The surface this nanobody covers belongs to a glutaredoxin domain-containing protein from Marinococcus. It is mostly loops, with part of a helix alongside, and it mixes polar groups and lysines with an exposed phenylalanine.

The target sequence: MNYEVQIFTQPNCSSCAKVKGWFQENRISYIEKDIVNDPQANQEFGALNEKFVPITIITADDKRHQVVGPNLKKIKTIVTATGISGQSH

The starting nanobody: EVQLVESGGGLVQTGDSLRLSCAASGSLSGYYEMAWFRQAPGKQRELVARVFDDGNTYYADFAKVRFTISRDTAKQTVYLQMSSLRPEDTAVYYCAVLDEDGPYWGQGTQVTVSS

Co-folded model of the target and the binder:
Amino acid sequence: MNYEVQIFTQPNCSSCAKVKGWFQENRISYIEKDIVNDPQANQEFGALNEKFVPITIITADDKRHQVVGPNLKKIKTIVTATGISGQSH
Amino acid sequence: EVQLVESGGGLVQTGDSLRLSCAASGSLSGYYEMAWFRQAPGKQRELVARVFDDGNTYYADFAKVRFTISRDTAKQTVYLQMSSLRPEDTAVYYCAVLDEDGPYWGQGTQVTVSS
């Protein structure tokens, strides 16, 4: 199984910190995309047609899941359903 | 269900100031942030400013000098103080709230700045 987690963030975003913290506590690697300080992340964020950060993108087995905002319940459901949670690597 | 009520829009002249208000009715989650967006005719909705749950703020570049976002947590209300208004600030201004259940949007309030 291959997977990737991306989190679109901005500086001083407390809800972004909550989402990153959850992945850190669960030892799940993620790529942070700072839409203010990284021009490429800004471009990618614009293409999502979303207006808020954080945005969590979970790609597993060629299926893409998107969560807008600090919805940890939905994030946890996706991680559990895709088999990412509890990874031993 | 959360509802957002904007007020304070109107027709003003270049150089004027205007204060927008938006009150959220209903129960928000323990975390929430509030924001102002705007949409000019023929353009996409763009961020003006946001205030996060911890009180930190973020402004779009065009707003950094002339606009101030603030909130009154006890009233679940966000404000946008706009100064030195220009014709290019003409738009519908939308209040938004983000909590754990998703974003909520107001109906918008028109701001028109004449020459």

Residues are numbered sequentially along each chain, not by an antibody scheme, and mutations are always in the binder. Both chains happen to have a Phe52. Every structure and every change in binding here is computed, not measured.

## Two loops at once

What does R50T/N56H/L98V do? The binder's Arg50 hydrogen-bonds to target Gln10 and the Lys51 backbone, its Asn56 touches target Asn12, and its Leu98 rests on target Phe52, Gly69 and Pro70.

The mutant is predicted to bind far worse than the starting nanobody, which remains the working design. No reliable pose emerges. Threonine probably cannot reach arginine's partners, though any of the mutations could be responsible.

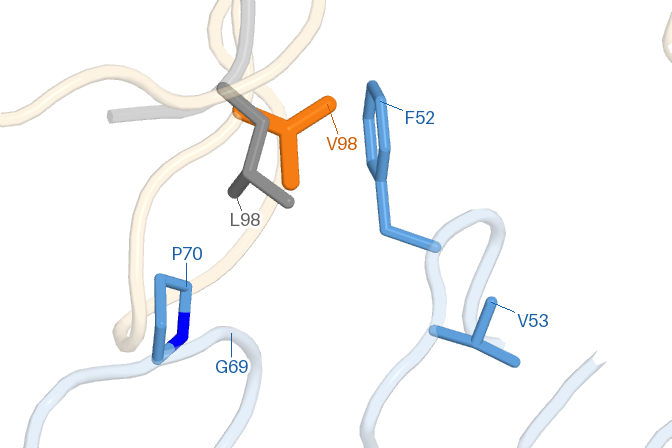
L98V overlaid on the earlier pose, with the old side chain gray, the new one orange, and target Phe52, Val53, Gly69 and Pro70 blue. Each close-up shows one of several predicted models, with close polar atoms joined by dashes; a bond that most other predictions lack is treated as absent in the text.

## Around the helix

How about Y31D/Y32F/E33Q/E100D? In the binder, Tyr31 lies against target Ser15 and Pro70, Tyr32 has no lasting contact, and Glu33 grazes target Ser15, Phe52 and Val53. Binder Glu100 forms a salt bridge with target Lys18 and touches Pro70.

The set is predicted to be beneficial and becomes the working design. The new Asp31 and Asp100 both pair with target Lys18, and the latter adds a backbone hydrogen bond to target Asn71. Binder Gln33 hydrogen-bonds to the target's Val53 backbone, while binder Phe32 stays uninvolved. Better polar matching may explain the gain: glutamine can donate a hydrogen bond where glutamate cannot.

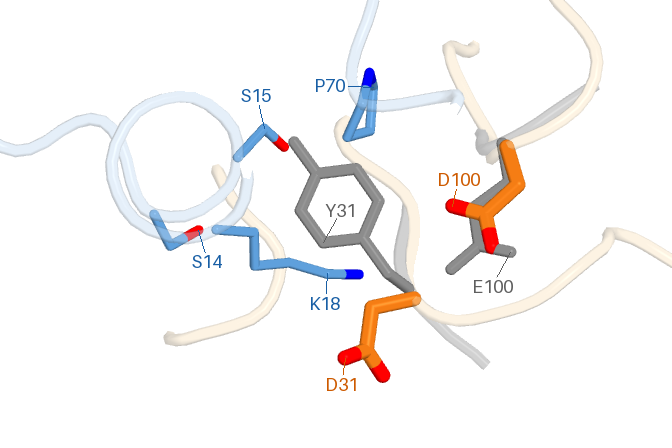
E100D and Y31D beside target Ser14, Ser15, Lys18 and Pro70.

## Three packing residues

What follows from Y58N/L98A/P103M? The tyrosine touches target Val36, the leucine covers target Phe52, Gly69 and Pro70, and the proline meets that same phenylalanine.

The result is computed to be strongly unfavorable, with no dependable placement. Disturbing both nonpolar patches together may cost too much packing.

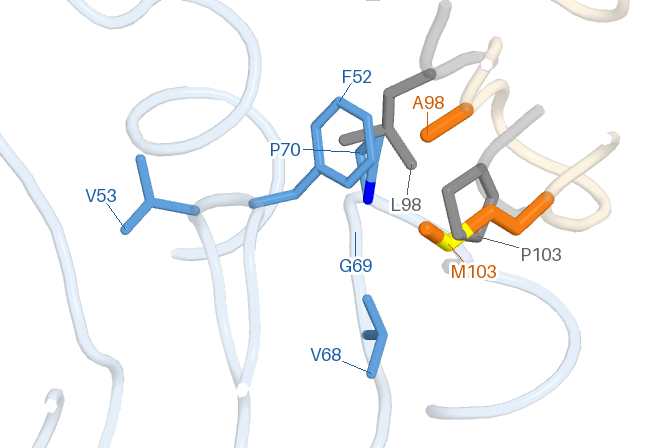
L98A and P103M near target Phe52, Gly69 and Pro70.

## Positions 29 and 98

What about S29D/L98A? Binder Ser29 has no regular partner, while the leucine spans target Phe52, Gly69 and Pro70.

This pair is predicted to be highly deleterious. The alanine keeps only target Phe52. Binder Arg45 and Trp105 lose contacts with target Lys51 and Phe52 respectively, although binder Asp53 and Asp54 pick up target Lys18 and Ser14. Lost packing may matter in this setting, but the added charge could too.

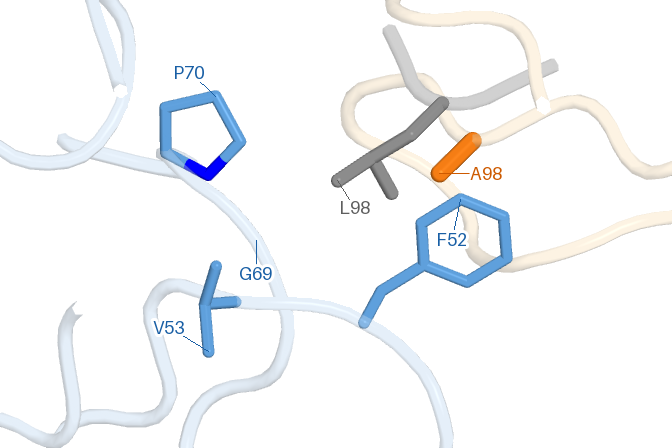
L98A with target Phe52, Val53, Gly69 and Pro70.

## An amide and a valine

How does D31Q/P103V fare? The aspartate pairs with target Lys18, and the proline sits against target Phe52.

It is predicted to bind worse. The valine still meets target Phe52, but the glutamine offers the lysine only a hydrogen bond. Binder Gln33, Ala35 and Asp53 gain contacts while Arg45 and Trp105 lose some, so no single cause stands out.

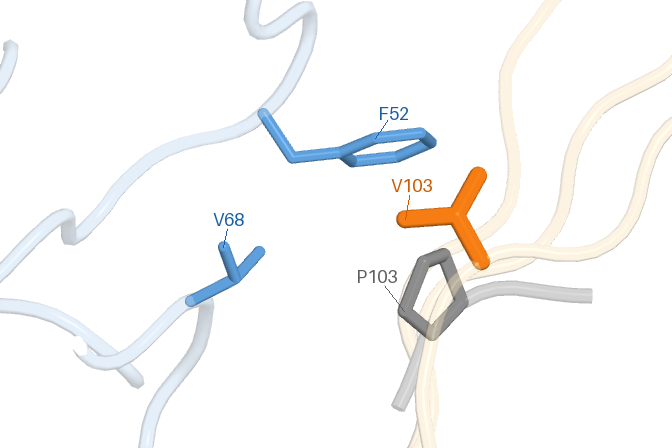
P103V beside target Phe52 and Val68.

## Moving the tyrosines

Does F52Y/Y58M/A96Y/D99V help or hurt? Binder Phe52 lies across target Gln10, Asn12 and Cys13. The tyrosine touches target Val36, the alanine meets target Phe52, and the aspartate skims target Pro70.

The combination is predicted to be severely damaging, and its pose is uncertain. One possibility is that tyrosine crowds the target's phenylalanine where alanine fitted.

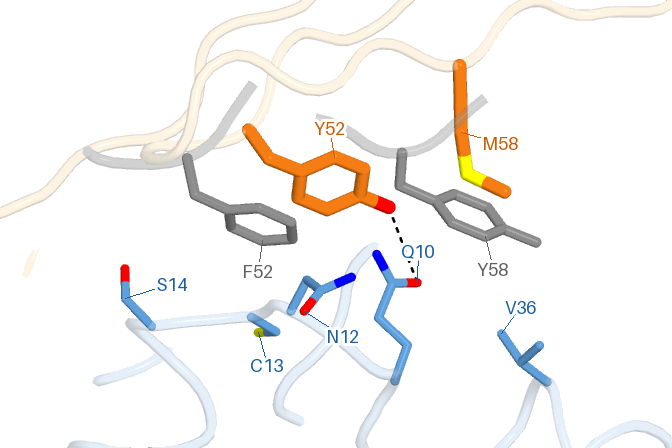
F52Y and Y58M near target Gln10, Asn12, Cys13 and Val36.

## The lysine's partners

What happens with D31T/F52Y/L98P/D100I? Both aspartates pair with target Lys18, and the second also bonds to target Asn71. The phenylalanine covers target Gln10, Asn12 and Cys13, and the leucine target Phe52, Gly69 and Pro70.

Predicted binding is far worse, with no convincing complex. Two salt-bridge partners disappear together, and proline may also distort CDR3, the binder's third variable loop.

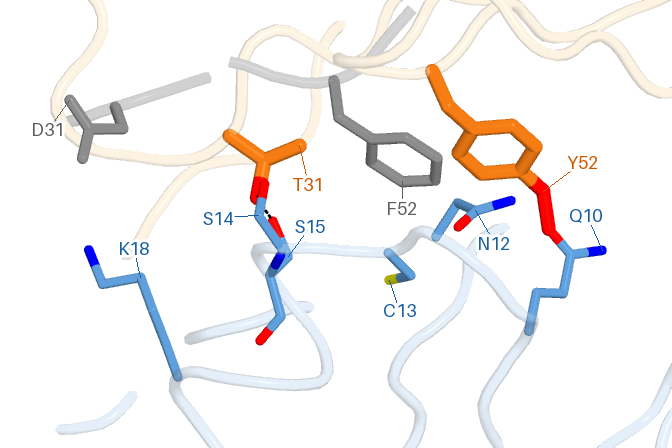
F52Y and D31T with target Gln10, Asn12, Cys13 and Lys18.

## Two branched side chains

Where does Q33V/D54T lead? The glutamine bonds to the target's Val53 backbone, and the aspartate only brushes target Ser14.

The pair is computed to be very unfavorable and yields no trustworthy pose. Valine's side chain cannot hydrogen-bond, making the missing glutamine a plausible cause.

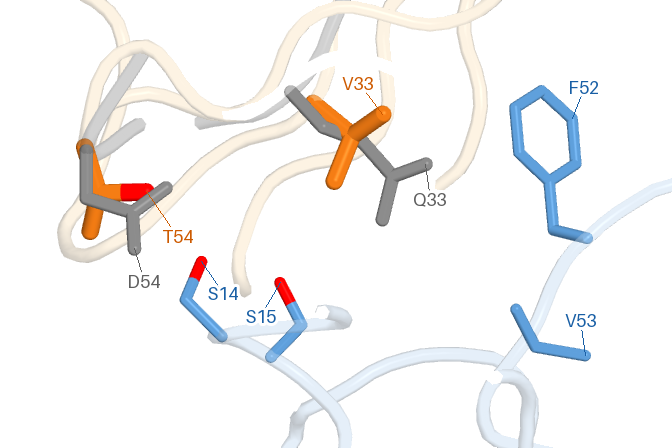
Q33V and D54T overlaid on the earlier pose, near target Ser14, Ser15, Phe52 and Val53.

## Across CDR2

What does R50Y/F52I/Y58S/L98I bring? The arginine bonds to target Gln10 and Lys51, and the two aromatics cover target Gln10, Asn12, Cys13 and Val36. The leucine meets target Phe52, Gly69 and Pro70.

This mutant is predicted to be strongly deleterious and cannot be placed reliably. It probably gives up both hydrogen bonds and flat packing surfaces around target Gln10.

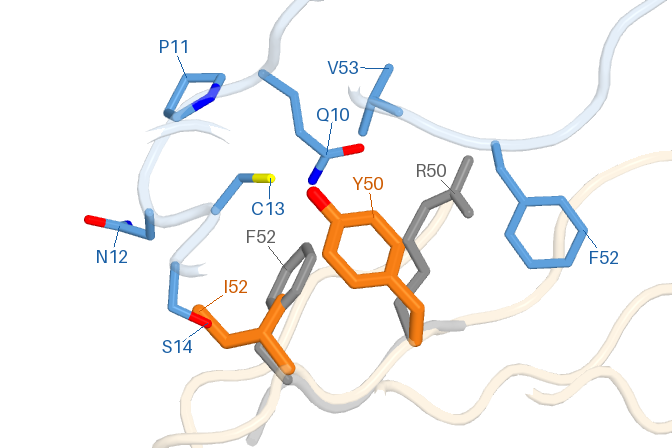
F52I and R50Y overlaid on the earlier pose, near target Gln10, Asn12, Cys13 and Phe52.

## Two isoleucines

How does the target take R50I/D100I? The arginine bonds to target Gln10 and Lys51, the aspartate to target Lys18 and Asn71.

A large loss of binding is predicted, with no settled pose. Isoleucine has neither charge nor polar side-chain atoms, so it likely suits these partners poorly.

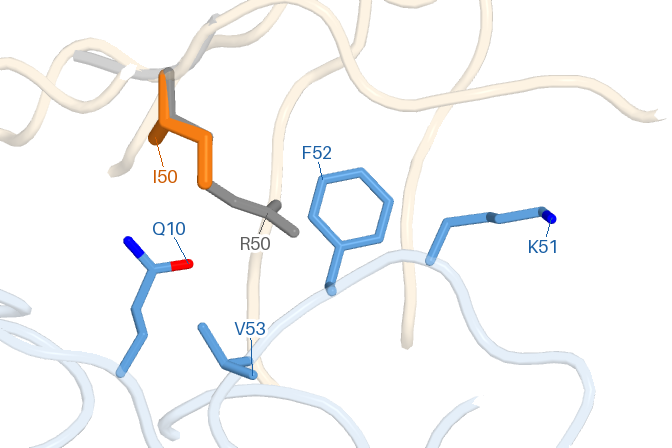
R50I overlaid on the earlier pose, with target Gln10, Lys51, Phe52 and Val53.

## An indole and an amide

What comes of Y58W/D100N? The tyrosine touches target Val36, while the aspartate pairs with target Lys18 and makes a backbone hydrogen bond to target Asn71.

The mutant is predicted to bind better and becomes the working design. Binder Trp58 spreads over target Gln10, Pro11 and Val36, and the asparagine keeps the backbone bond while nestling against target Asn71. Binder Asp53 now pairs with target Lys18, and binder Ala35 and Asp54 gain packing, though the binder's Leu98 leaves target Pro70. The broader ring plausibly helps, but its effect is not isolated.

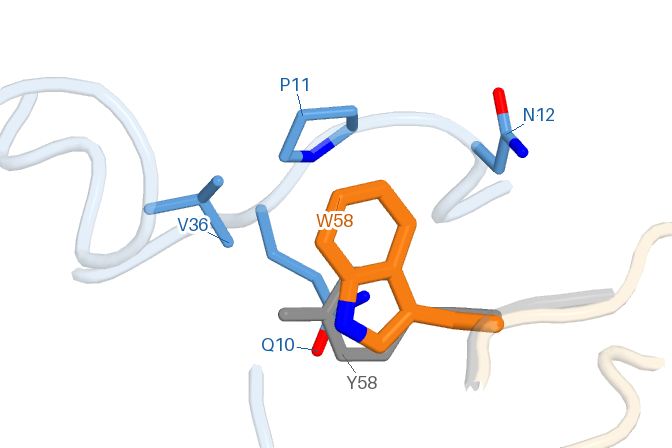
Y58W beside target Gln10, Pro11, Asn12 and Val36.

## All three loops

What about D31F/Q33E/F52Y/N100D? The aspartate pairs with target Lys18. The glutamine now bonds to target Ser15 and Val53 and touches target Phe52. The binder's phenylalanine covers target Gln10, Asn12 and Cys13, and its asparagine holds target Asn71.

These mutations are computed to be unfavorable. Binder Phe31 settles on the target's helix and Pro70, and binder Asp100 keeps target Asn71. The glutamate loses both hydrogen bonds, the tyrosine shifts to target Cys13, Ser14 and Ser15, and binder Arg50 releases target Lys51. The lost bonds may outweigh the added packing.

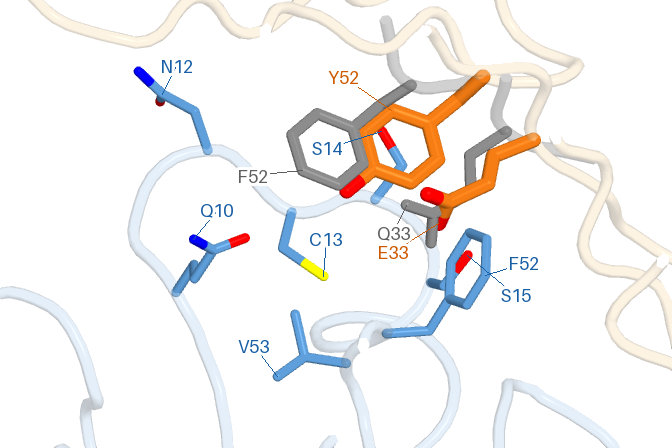
F52Y and Q33E among target Gln10, Cys13, Ser15, Phe52 and Val53.

## One carbon each

Does D31E/T57S make a difference? The aspartate pairs with target Lys18, and the threonine has a backbone hydrogen bond to target Asn12.

The pair is predicted to be deleterious. Glutamate preserves the salt bridge, but serine hardly reaches target Asn12, and binder Ala35 leaves target Phe52. A small shift in seating may be responsible.

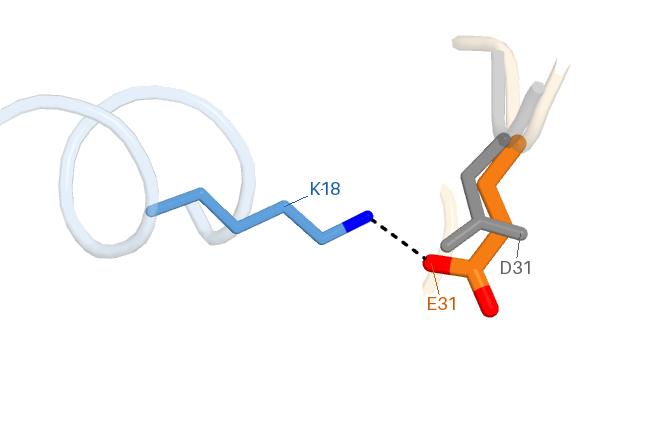
D31E with target Lys18.

## Redistributing rings

How does F52V/T57I/L98F/N100H turn out? The phenylalanine covers target Gln10, Asn12 and Cys13, and the leucine target Phe52 and Gly69. The threonine and asparagine make backbone bonds to target Asn12 and Asn71.

It is predicted to bind much worse, leaving the pose unresolved. Valine may be too small to replace the ring at binder position 52.

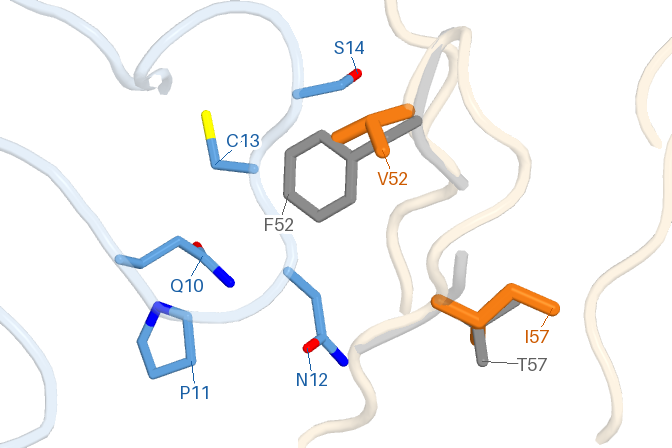
F52V and T57I overlaid on the earlier pose, near target Gln10, Asn12 and Cys13.

## Glutamates and a glycine

What is the effect of Q33E/L98G/N100E/P103E? The glutamine, leucine and proline surround target Phe52, the glutamine also bonds to target Ser15 and Val53, and the asparagine holds target Asn71.

The set is predicted to be very damaging, with no credible placement. Burying acids beside a phenyl ring is probably costly, and glycine may loosen the loop.

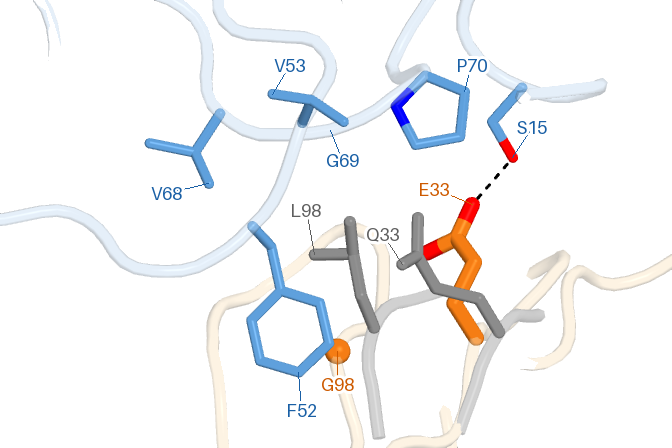
Q33E and L98G near target Ser15, Phe52, Val53 and Gly69.

## Positions 33, 35 and 53

What does Q33I/A35Y/D53T change? The glutamine bonds to target Ser15 and Val53 and, like the alanine, touches target Phe52. The aspartate engages target Ser14 and Lys18.

The computed effect is highly unfavorable, and no clear pose results. Lost polar bonds and crowding by tyrosine are both reasonable suspects.

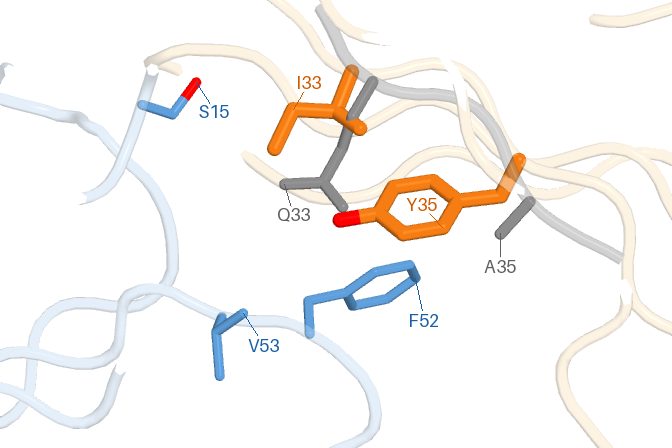
Q33I and A35Y with target Ser15, Phe52 and Val53.

## Nonpolar replacements

How about D31P/R50L/F52L/D99M? Binder Asp31 pairs with target Lys18, and binder Asp99 grazes target Pro70. The arginine bonds to target Gln10 and Lys51, and the phenylalanine covers target Gln10, Asn12 and Cys13.

This mutant is predicted to bind far worse, and its placement is doubtful. As with the other replacements for binder Arg50, missing hydrogen bonds may contribute.

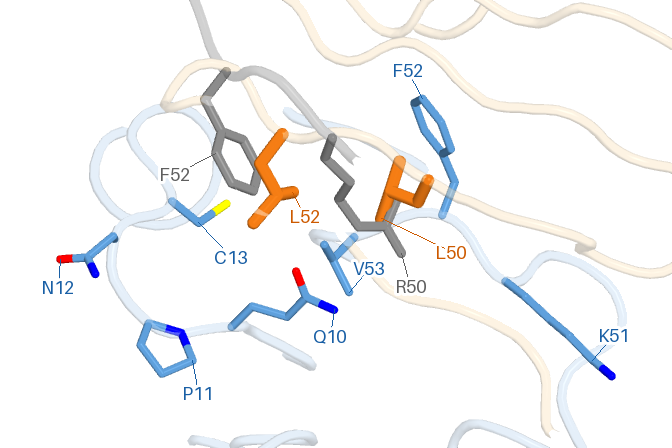
F52L and R50L near target Gln10, Asn12, Cys13 and Lys51.

## Between CDR1 and CDR3

What happens with D31F/L98A/N100D? The aspartate pairs with target Lys18, the leucine touches target Phe52 and Gly69, and the asparagine holds target Asn71.

The trio is predicted to be advantageous and becomes the working design. Binder Phe31 has no persistent contact, the alanine keeps target Phe52, and the new aspartate touches target Asn71 without the backbone bond. Meanwhile binder Phe32 reaches target Gly69 and Pro70, and binder Asp53 bonds to target Ser15.

Each mutation has already appeared in a losing mutant, so context evidently matters. Here binder Phe32 may cover the surface that leucine vacates.

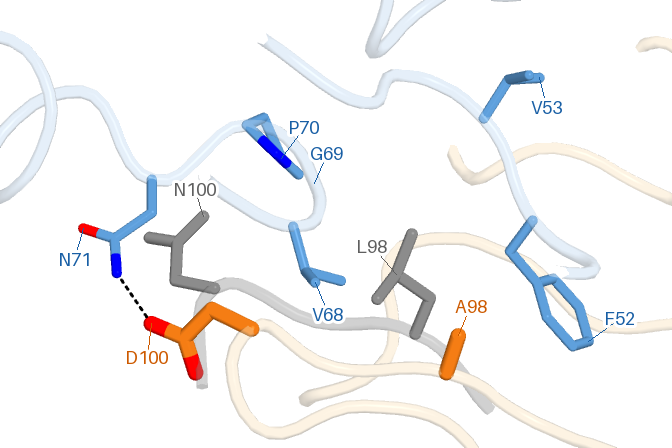
L98A and N100D beside target Phe52, Gly69, Pro70 and Asn71.

## Positions 56, 96 and 100

Where does N56L/A96V/D100E land? The asparagine skims target Asn12, the alanine meets target Phe52, and the aspartate touches target Asn71.

It is computed to be strongly unfavorable, without a reliable pose. Valine, like tyrosine before it, may be too bulky at binder position 96.

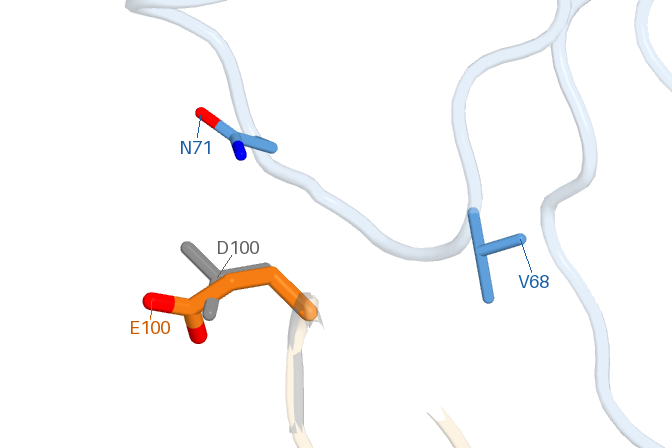
D100E with target Val68 and Asn71.

## What this target wants

The best design comes from Y31D/Y32F/E33Q/E100D, then Y58W/D100N, then D31F/L98A/N100D. It is predicted to bind far better than the start, with a confidently modelled interface.

Its sequence: EVQLVESGGGLVQTGDSLRLSCAASGSLSGFFQMAWFRQAPGKQRELVARVFDDGNTWYADFAKVRFTISRDTAKQTVYLQMSSLRPEDTAVYYCAVADDDGPYWGQGTQVTVSS

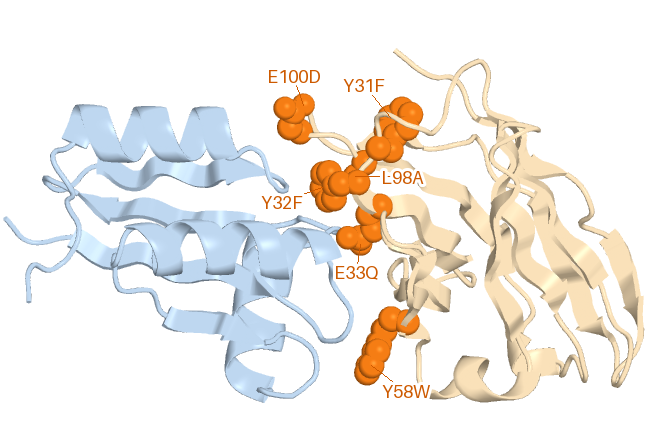
The final complex, with the target pale blue, the binder pale orange, and side chains that differ from the start as orange spheres.

The predictions favor a snug nonpolar pocket around target Phe52, built from binder Ala35, Phe37, Ala96, Ala98 and Pro103. They also favor aromatic cover nearby: binder Phe52 and Trp58 over the target's Gln10 loop, and binder Phe32 over target Gly69 and Pro70.

Among polar groups, they favor binder Gln33 for the target's Val53 backbone, binder Arg50 for target Gln10 and the Lys51 backbone, and the backbone bond from binder Thr57 to target Asn12. Target Lys18 has an acidic partner in every working design, ultimately binder Asp53.

The predictions argue against bulk at binder positions 35 and 96, added acids around the target's phenylalanine, nonaromatic residues at binder positions 52 and 58, and replacing binder Gln33 or Arg50. Because the mutations always come in groups, these preferences are inferences about combinations.